The target, a CBS domain-containing protein from the Bacteroidota/Chlorobiota group, had the sequence: MVKSFQGVRVVESKKSTAPILVKDHMSTNLVTFKPSDSIDHVLDMLTKRKISGAPVVDNLGHLVGIISEVDCLKEIIKGKYSNTPKFPGLVEEHMTKDVITMSPDMTLFDAAQKFLELKIRRFPVLQDGFLVGQISLSDVIRAFPKLQATTW

The starting design was a 93-residue minibinder: KKYRKYYNYGWYDYDDDDDDWDYEELKEQIRLAKLFLKYLKKQAKKSKGGEKKELKARAKLFKALLEELKSMKKKAERRYRYFYRRRRRRRRQ

Predicted complex (target, then binder):
């Protein structure tokens, strides 16, 4: 039985019915890159921060791709074997453009299903095309005790 | 499969926190997941209609998550057994 929230005199709920959402458990302090960044800059930053990749956003904050350490290394190895002087490779030339994402308003249960069905371990989180965070399978797993507490 | 096109480009298949998972932490999470799965099945048994269907769907999801936790524990177990055997040998000496 669900009671209206607008009724401030409504007798206290007997249990919590509030959904647990992606936005409540996602990471918001993100390393991002621009399409015009050099691969050398990206690799240096990923190595320094000890992360495997990051979202690529345009000047408006819209997600346009993801770039990984592997993407950077492939370009560096390719340049080395071609034995030619090269301009620095650009992120937009090597990023993954076909990006699967989540909504911040998706329930954590639905997010977990998406992780398990697609066997993908991390998603960017978009609000109206804007990158607002990222969520990982580890974030969902760490939320486990909280999910169980809300149903006790 | 469809998942393989994303795997080769890295970021989707890597969780930066994966290396931080401790074997004992995984064991505890598995224990909690089993308890919650049992709870969901029990509640589904008491329920009817749409609520029963939803609780069954949640139980199915948690069962799948439990299997993922077990897979992660299996990967971590080799390091734990090596450490545990070395600790046992020190005690016997």
């Amino acid at each position: 039985m669900v009671k209206s929230f607008q009724g401030v005199r409504v007798v206290e709920s007997k249990k919590s019915t509030a959904p647990i959402l992606v936005k409540d458990h996602m990471s918001t302090n993100l390393v991002t890159f621009k399409p015009s960044d050099s691969i050398d800059h990206v690799l240096d930053m990923l190595t320094k921060r000890k992360i495997s990749g990051a979202p690529v956003v345009d000047n408006l904050g819209h997600l346009v791709g993801i770039i990984s350490e592997v993407d950077c290394l492939k370009e560096i190895i390719k340049g080395k074997y071609s034995n030619t002087p090269k301009f620095p490779g650009l992120v937009e030339e090597h990023m993954t453009k076909d990006v699967i994402t989540m909504s911040p308003d998706m329930t954590l249960f639905d997010a977990a299903q998406k992780f398990l069905e697609l066997k993908i371990r991390r998603f960017p989180v978009l609000q109206d095309g804007f990158l607002v965070g990222q969520i990982s399978l580890s974030d969902v797993i760490r939320a486990f005790p909280k999910l169980q507490a809300t149903t006790w | 499969k469809k998942y393989r096109k994303y795997y080769n480009y890295g970021w989707y298949d890597y969780d930066d926190d994966d290396d931080d998972w401790d074997y004992e932490e995984l064991k505890e999470q598995i224990r909690l997941a089993k308890l919650f799965l049992k709870y969901l099945k029990k509640q589904a048994k008491k329920s009817k209609g749409g609520e029963k269907k939803e609780l069954k769907a949640r139980a199915k999801l948690f069962k799948a998550l439990l299997e993922e936790l077990k897979s992660m524990k299996k990967k971590a177990e080799r390091r734990y057994r090596y450490f545990y055997r070395r600790r046992r040998r020190r005690r016997r000496q």

The site spanned two regions of the target. A binder loop lay across the strands bearing Gly53, Ile66 and Arg122, while the binder's second and third helices met a largely hydrophobic helical surface around Phe109, Ile141 and Phe144. All structures and binding effects described here were computed predictions, not experimental findings. Each variant was compared with its parent, the best design at that point.

## Gln29Tyr and Phe36Trp

In the binder's second helix, Gln29 grazed target Ile141, Phe144 and Pro145, and Phe36 lay against target Gln148 and Thr151. These swaps merited attention because they improved predicted binding. Tyr29 packed against the residues glutamine had only grazed, and Trp36 covered target Leu147, Gln148 and Ala149. The larger side chains probably buried more surface, and both were kept.

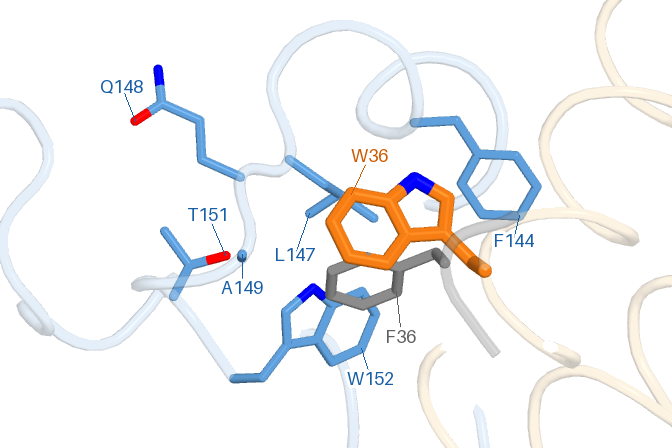
Phe36Trp is shown with the old side chain in gray, the new one in orange and target residues, including Leu147, Gln148 and Ala149, in blue. Only one of the repeated predictions is pictured each time, with dashes for its possible hydrogen bonds; the discussion ignores those that don't recur across predictions.

## Asn8Met and Asp15Glu

Asn8, in the binder's first helix, hydrogen-bonded to target Ser68 and Asp71, while loop residue Asp15 brushed target Arg122 and Ser136. On balance, predicted binding was essentially unaffected, and the parent stood. Met8 lost the hydrogen bonds, but Glu15 formed a salt bridge with target Arg121, so loss and gain may have cancelled.

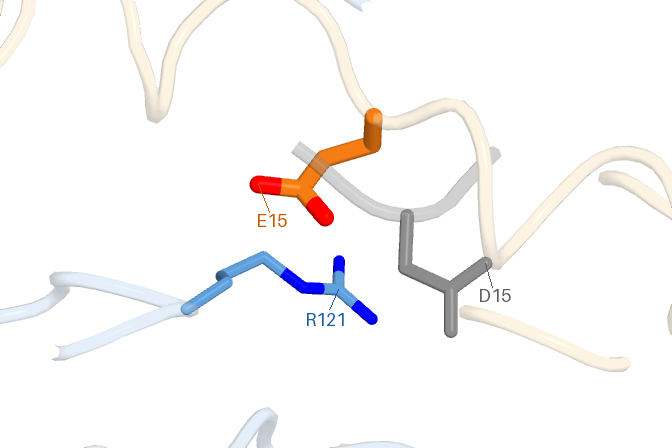
Asp15Glu is shown beside target Arg121, with the old binder laid onto the new pose.

## Tyr7Arg and Leu32Ile

Tyr7, in the binder's first helix, rested on target Ile100 and Ile120, and Leu32, in the second, on target Phe144 and Pro145. Given these swaps, the binder was expected to bind better, and both were carried forward. Arg7 only skimmed target Lys119, while Ile32 met target Val8 and Phe144. The benefit may have been indirect, since binder Asp15 gained a hydrogen bond to target Ser138 and binder Asp16 a salt bridge to target Arg122.

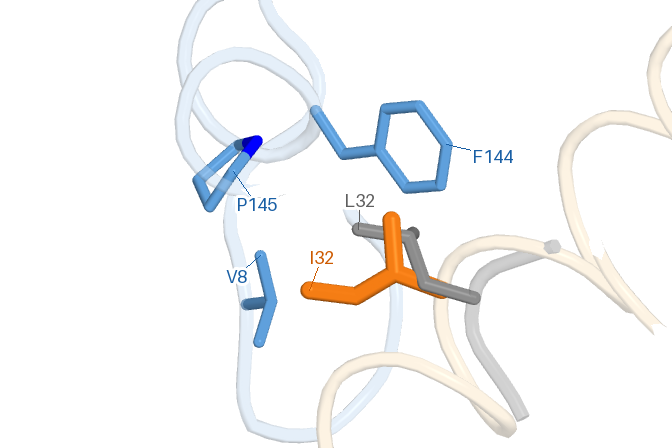
Leu32Ile is shown with target Val8, Phe144 and Pro145.

## Tyr12Arg and Tyr39Asn

Binder loop residue Tyr12 sat among target Ile66, Val99, Ile100 and Ile120, hydrogen-bonding to the backbone of Ile100 and Arg121. Binder Tyr39 touched target Ala149. The variant showed poorer predicted binding and was set aside. The binder shifted, Arg12 merely brushed target Ser52, and Asn39 found no lasting partner. A charged side chain was probably a poor substitute for a ring in that hydrophobic pocket.

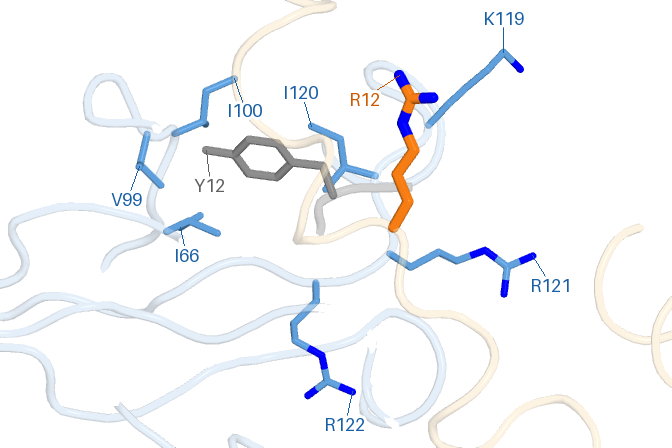
Tyr12Arg is shown with target residues including Ile66, Val99, Ile100 and Ile120.

## Tyr12Met, Tyr29Arg and Leu61Tyr

Binder Tyr12 filled the same pocket, Tyr29 lay over the target stretch from Ile141 to Pro145, and Leu61, in the binder's third helix, met target Phe109 and Ala112. The computed change in binding was a large decrease, so the parent remained. The variant could not be placed reliably, leaving no contacts to explain the result, although disturbing both regions at once was a plausible cause.

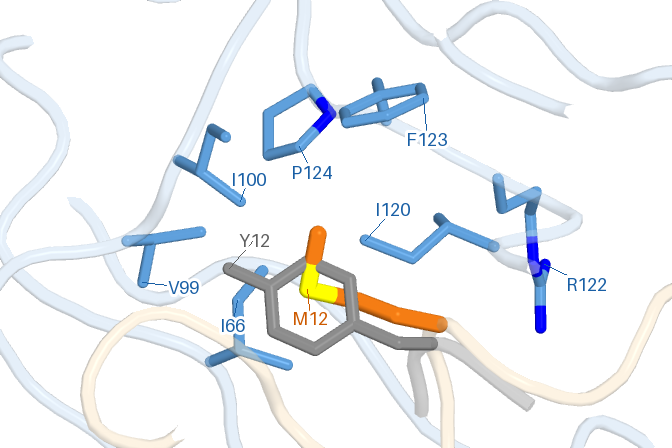
Tyr12Met is shown with target residues including Ile66, Ile100 and Ile120.

## Arg7Tyr and Trp36Phe

Both swaps restored starting residues. Binder Arg7 had skimmed target Lys119, whereas Trp36 touched target Val10, Leu147, Gln148, Ala149 and Trp152. When they were put into the binder, predicted affinity fell, and neither was kept. Neither restored residue held a steady contact, and binder Ile32 lost its packing too. The smaller ring at position 36 probably could not span the patch that tryptophan covered.

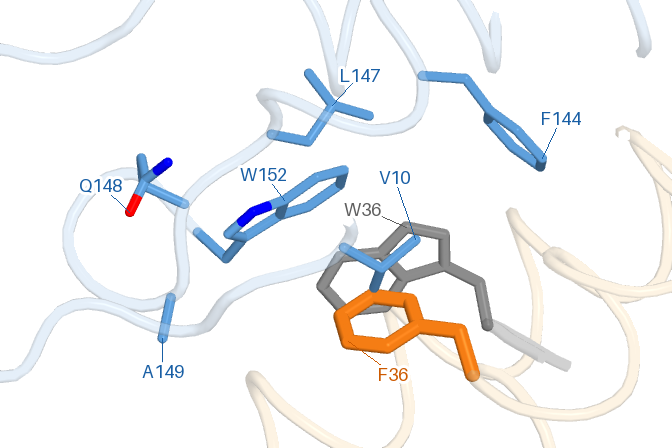
Trp36Phe is shown with target residues including Val10, Leu147, Gln148 and Trp152.

## Tyr12Leu and Leu65Lys

Binder Tyr12 occupied the pocket by target Ile100, and Leu65, in the third helix, lay against target Leu116 and Phe144. The pair was notable because it severely impaired predicted binding, and it was dropped. No dependable arrangement of the complex emerged. Losing tyrosine's ring and hydroxyl, or placing a charge against hydrophobic residues, could each have contributed.

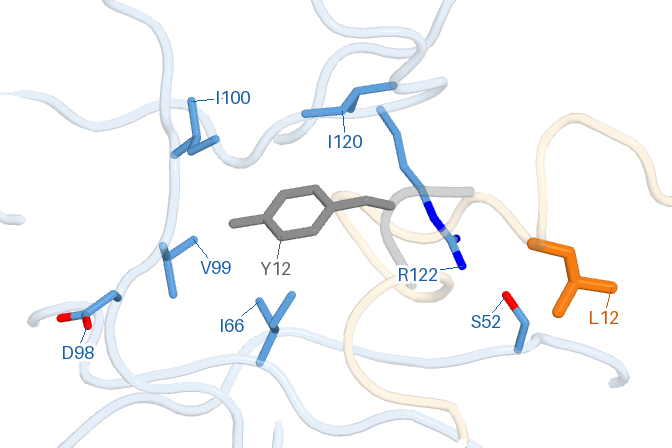
Tyr12Leu is shown near target Ile66, Ile100 and Ile120, with the variant laid onto the parent's pose.

## Asp13Gln and Glu28Asp

Asp13, in the binder loop, lightly touched target Lys119 and Arg121, and Glu28, in the binder's second helix, had no stable contact. The net result was about the same predicted binding, and the parent was retained. Gln13 hydrogen-bonded to the backbone of target Lys119, perhaps offset by binder Trp11 losing target Phe123. Asp28 remained unengaged.

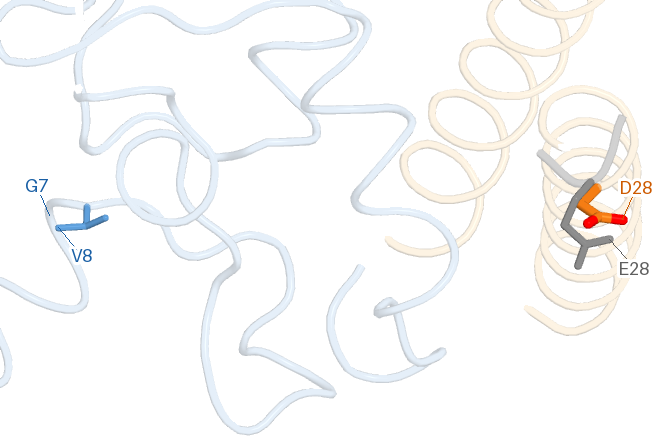
Glu28Asp is shown with target Gly7 and Val8.

## Trp11Asp, Asp15Gln and Trp21Glu

In the binder loop, Trp11 covered target Gly53, Ile66 and Arg122 to Pro124. Binder Asp15 and Trp21 hydrogen-bonded to target Ser138, and Trp21 also lay on target Ile141 and Arg142. With these swaps, the binder was expected to bind worse, and they were discarded. The binder moved, Asp11 and Gln15 disengaged, and Glu21 kept only the hydrogen bond. Small acidic groups probably could not replace the broad nonpolar faces of tryptophan.

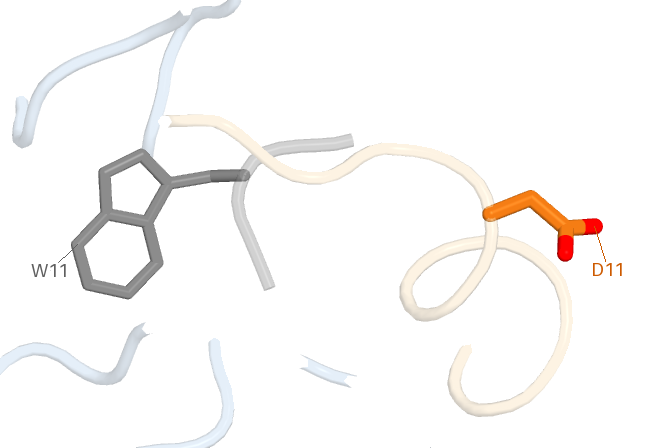
Trp11Asp is shown with the old binder laid onto the new pose and no target residue near enough to draw.

## Trp11Leu and Trp36Tyr

Binder Trp11 lay on the target's strands, and Trp36 on the patch around target Gln148. This variant showed far poorer predicted binding and was not kept. Leu11 reached only target Gly53 and Ile66, Tyr36 reached only target Gln148, and the loop lost backbone hydrogen bonds to target Arg121 and Arg122. Both sites appeared to need breadth as well as hydrophobicity.

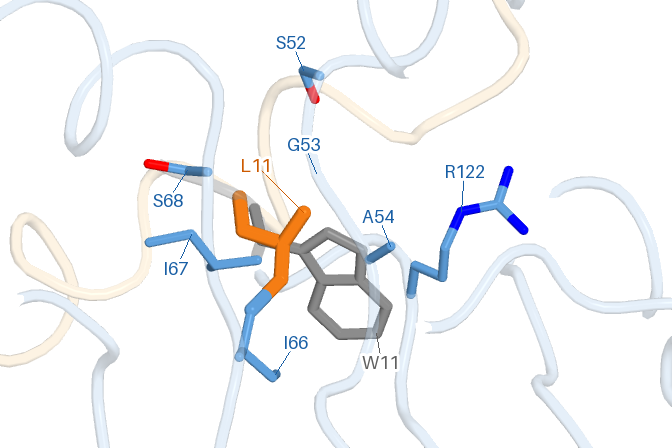
Trp11Leu is shown with target residues including Gly53, Ile66 and Arg122.

## Asp15Val, Leu61Trp and Phe62Tyr

Binder Asp15 hydrogen-bonded to target Ser138. In the third helix, Leu61 met target Phe109 and Ala112, and Phe62 met target Phe144 and Trp152. The modelled change in binding was a steep decrease, and the parent stood. Without a reliable placement, the cause remained uncertain. Crowding was possible, since an aromatic residue at position 61 had accompanied a similar result before, though never as a lone swap.

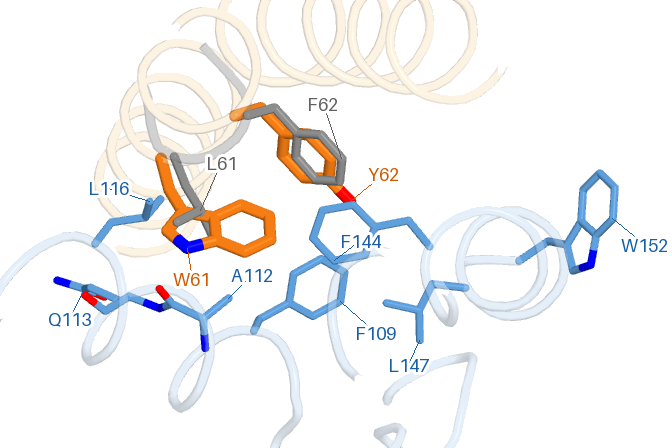
Leu61Trp and Phe62Tyr are shown with target residues including Phe109, Ala112, Phe144 and Trp152.

## Trp11Tyr, Asp15Tyr and Gln43Arg

Binder Trp11 covered target Gly53 and Ile66, Asp15 bonded to target Ser138, and Gln43, in the binder's second helix, had no steady partner. When these swaps were introduced, predicted affinity rose, and all were carried forward.

The loop changed register, presenting different residues to the same sites. Tyr11 left the interface, and binder Tyr14 took its place. Tyr15 replaced binder Tyr12 against target Ile66 and Ile120, hydrogen-bonding to the backbone of target Ile100, Arg121 and Arg122. Arg43 bonded to the backbone of target Ala149. The new adjacent pair of rings probably made Trp11 dispensable here, unlike in the earlier variants.

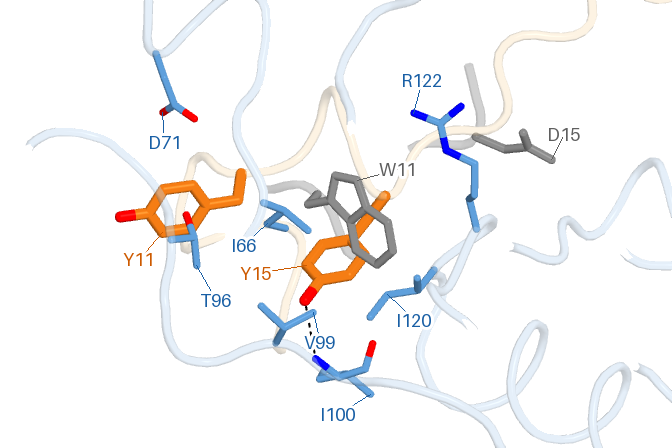
Trp11Tyr and Asp15Tyr are shown near target Ile66, Ile100 and Ile120, with the old binder laid onto the new pose.

## Asp17Glu, Ala64Leu and Leu65Phe

Binder loop residue Asp17 now touched target Arg121 and hydrogen-bonded to target Ser138. In the third helix, Ala64 grazed target Leu116, and Leu65 met target Ala112, Leu116 and Phe144. These swaps deserved a look because they greatly impaired predicted binding, and none was kept. Leu64 and Phe65 touched more of the target, but the binder shifted and Glu17 lay near target Asp139. Charge repulsion or excess bulk may have outweighed the added packing.

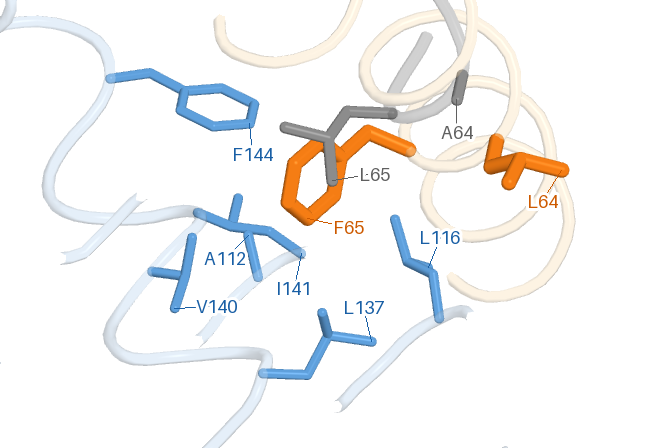
Leu65Phe and Ala64Leu are shown with target residues including Leu116, Leu137, Ile141 and Phe144.

## Tyr6Phe and Leu69Phe

Tyr6, in the binder's first helix, rested on target Ile100 and Ile120, and Leu69, in the third, on target Ile141. Overall, predicted binding was poorer, and the parent remained. The binder adopted a different pose, with Phe6 disengaged and Phe69 against target Leu137 and Ile141. Extra bulk on the helix may have forced the rearrangement, although the swaps were not tested separately.

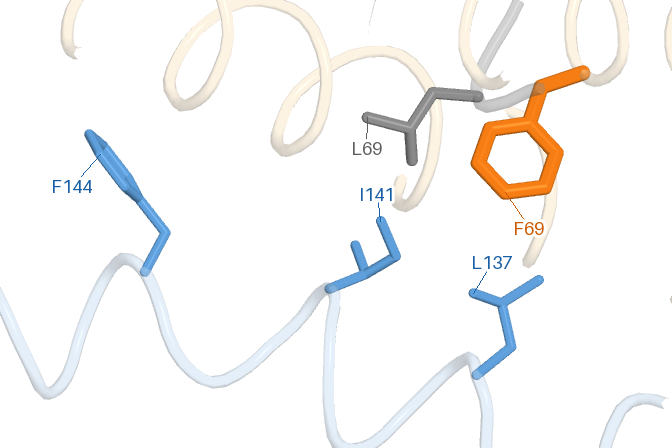
Leu69Phe is shown with target Leu137, Ile141 and Phe144.

## Tyr6Ile, Asp18Phe and Asp19Tyr

Binder Tyr6 lay on target Ile100 and Ile120. In the loop, Asp18 hydrogen-bonded to target Ser52 and paired with target Arg122, while Asp19 did likewise with target Ser138 and Arg142. Given these swaps, the binder was expected to bind far worse, and they were rejected. None of the new residues held a contact, and binder Tyr14 and Tyr15 lost hydrogen bonds as the pose shifted. Neutral rings probably could not replace carboxylates beside these arginines.

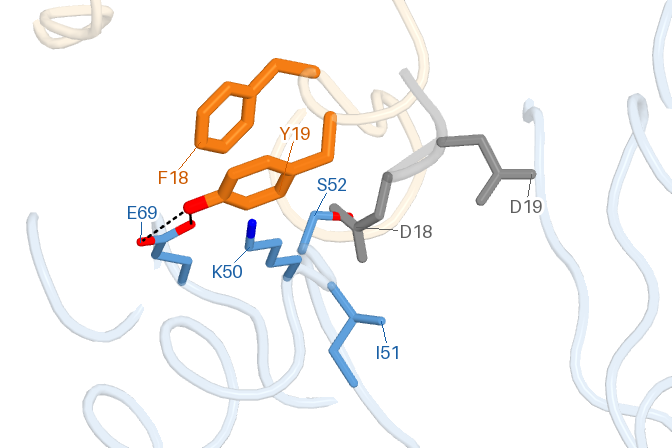
Asp18Phe and Asp19Tyr are shown near target Lys50, Ile51, Ser52 and Glu69, with the old binder laid onto the new pose.

## Trp21Leu, Lys42Arg and Phe83Tyr

Binder loop residue Trp21 touched target Ser138, Ile141 and Arg142 and hydrogen-bonded to the serine. Lys42 and Phe83, on the binder's helices, had no lasting contacts. The variant showed better predicted binding and became the parent. Leu21 still met target Ser138 and Ile141, binder Asp18 replaced Asp19 in packing against that serine, and the other new side chains stayed unengaged. These contacts did not clearly explain the gain.

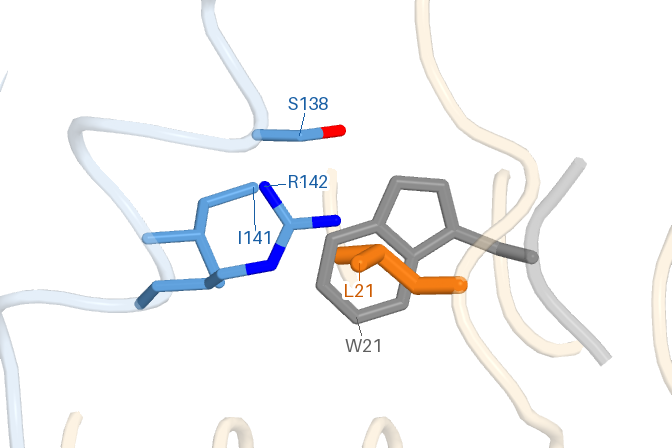
Trp21Leu is shown with target Ser138, Ile141 and Arg142.

## Asp13Gly and Arg89Tyr

Binder loop residue Asp13 brushed target Ser52 and Ser68, and Arg89, late in the binder's third helix, had no steady contact. The computed change in binding was a decrease, and the parent was retained. Gly13 grazed target Ile120 and Arg121, and Tyr89 found no partner. As the binder shifted, its Tyr11 displaced Tyr14 from target Gly53 and Ala54, suggesting that glycine's flexibility had loosened the loop's register.

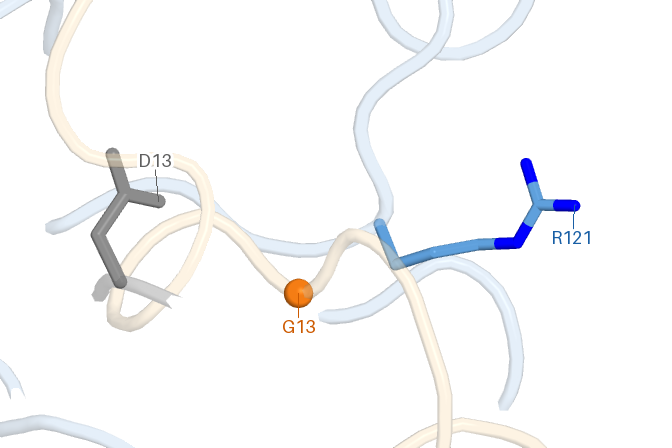
Asp13Gly is shown beside target Arg121, with the old binder laid onto the new pose.

## The resulting design

The best design was the variant that introduced Trp21Leu, Lys42Arg and Phe83Tyr: KKYRKYRNYGYYDYYDDDDDLDYEELKEYIRIAKLWLKYLKRRAKKSKGGEKKELKARAKLFKALLEELKSMKKKAERRYRYYYRRRRRRRRQ

It also inherited Tyr7Arg, Trp11Tyr, Asp15Tyr, Gln29Tyr, Leu32Ile, Phe36Trp and Gln43Arg. It was predicted to bind far better than the starting design, with a confidently modelled interface.

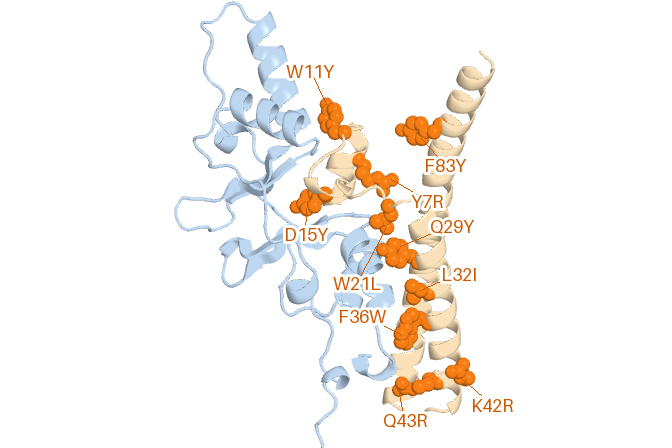
The final complex is shown with the target in pale blue, the binder in pale orange and side chains that differ from the start as orange spheres.

Because swaps always came in groups, preferences at single positions remained inferences. In the binder loop, the predictions favored adjacent aromatic residues, finally Tyr14 over target Gly53 and Pro124, and Tyr15 in the pocket formed by target Ile66, Ile100 and Ile120. They also favored aspartates at binder positions 17 to 19, facing the target's serines and arginines, followed by a leucine at 21.

On the binder's second helix, the predictions favored tyrosine at 29, an aliphatic residue at 32 and tryptophan at 36. On the third, they favored keeping Leu61, Phe62, Leu65 and Leu69 against the hydrophobic surface, with Glu68 paired to target Arg121. They disfavored variants that put aromatic bulk at those leucines or a charge at 65, shrank the ring at 36, placed glycine at 13, replaced the aspartates at 17 to 19, or broke the loop's aromatic pair without supplying another.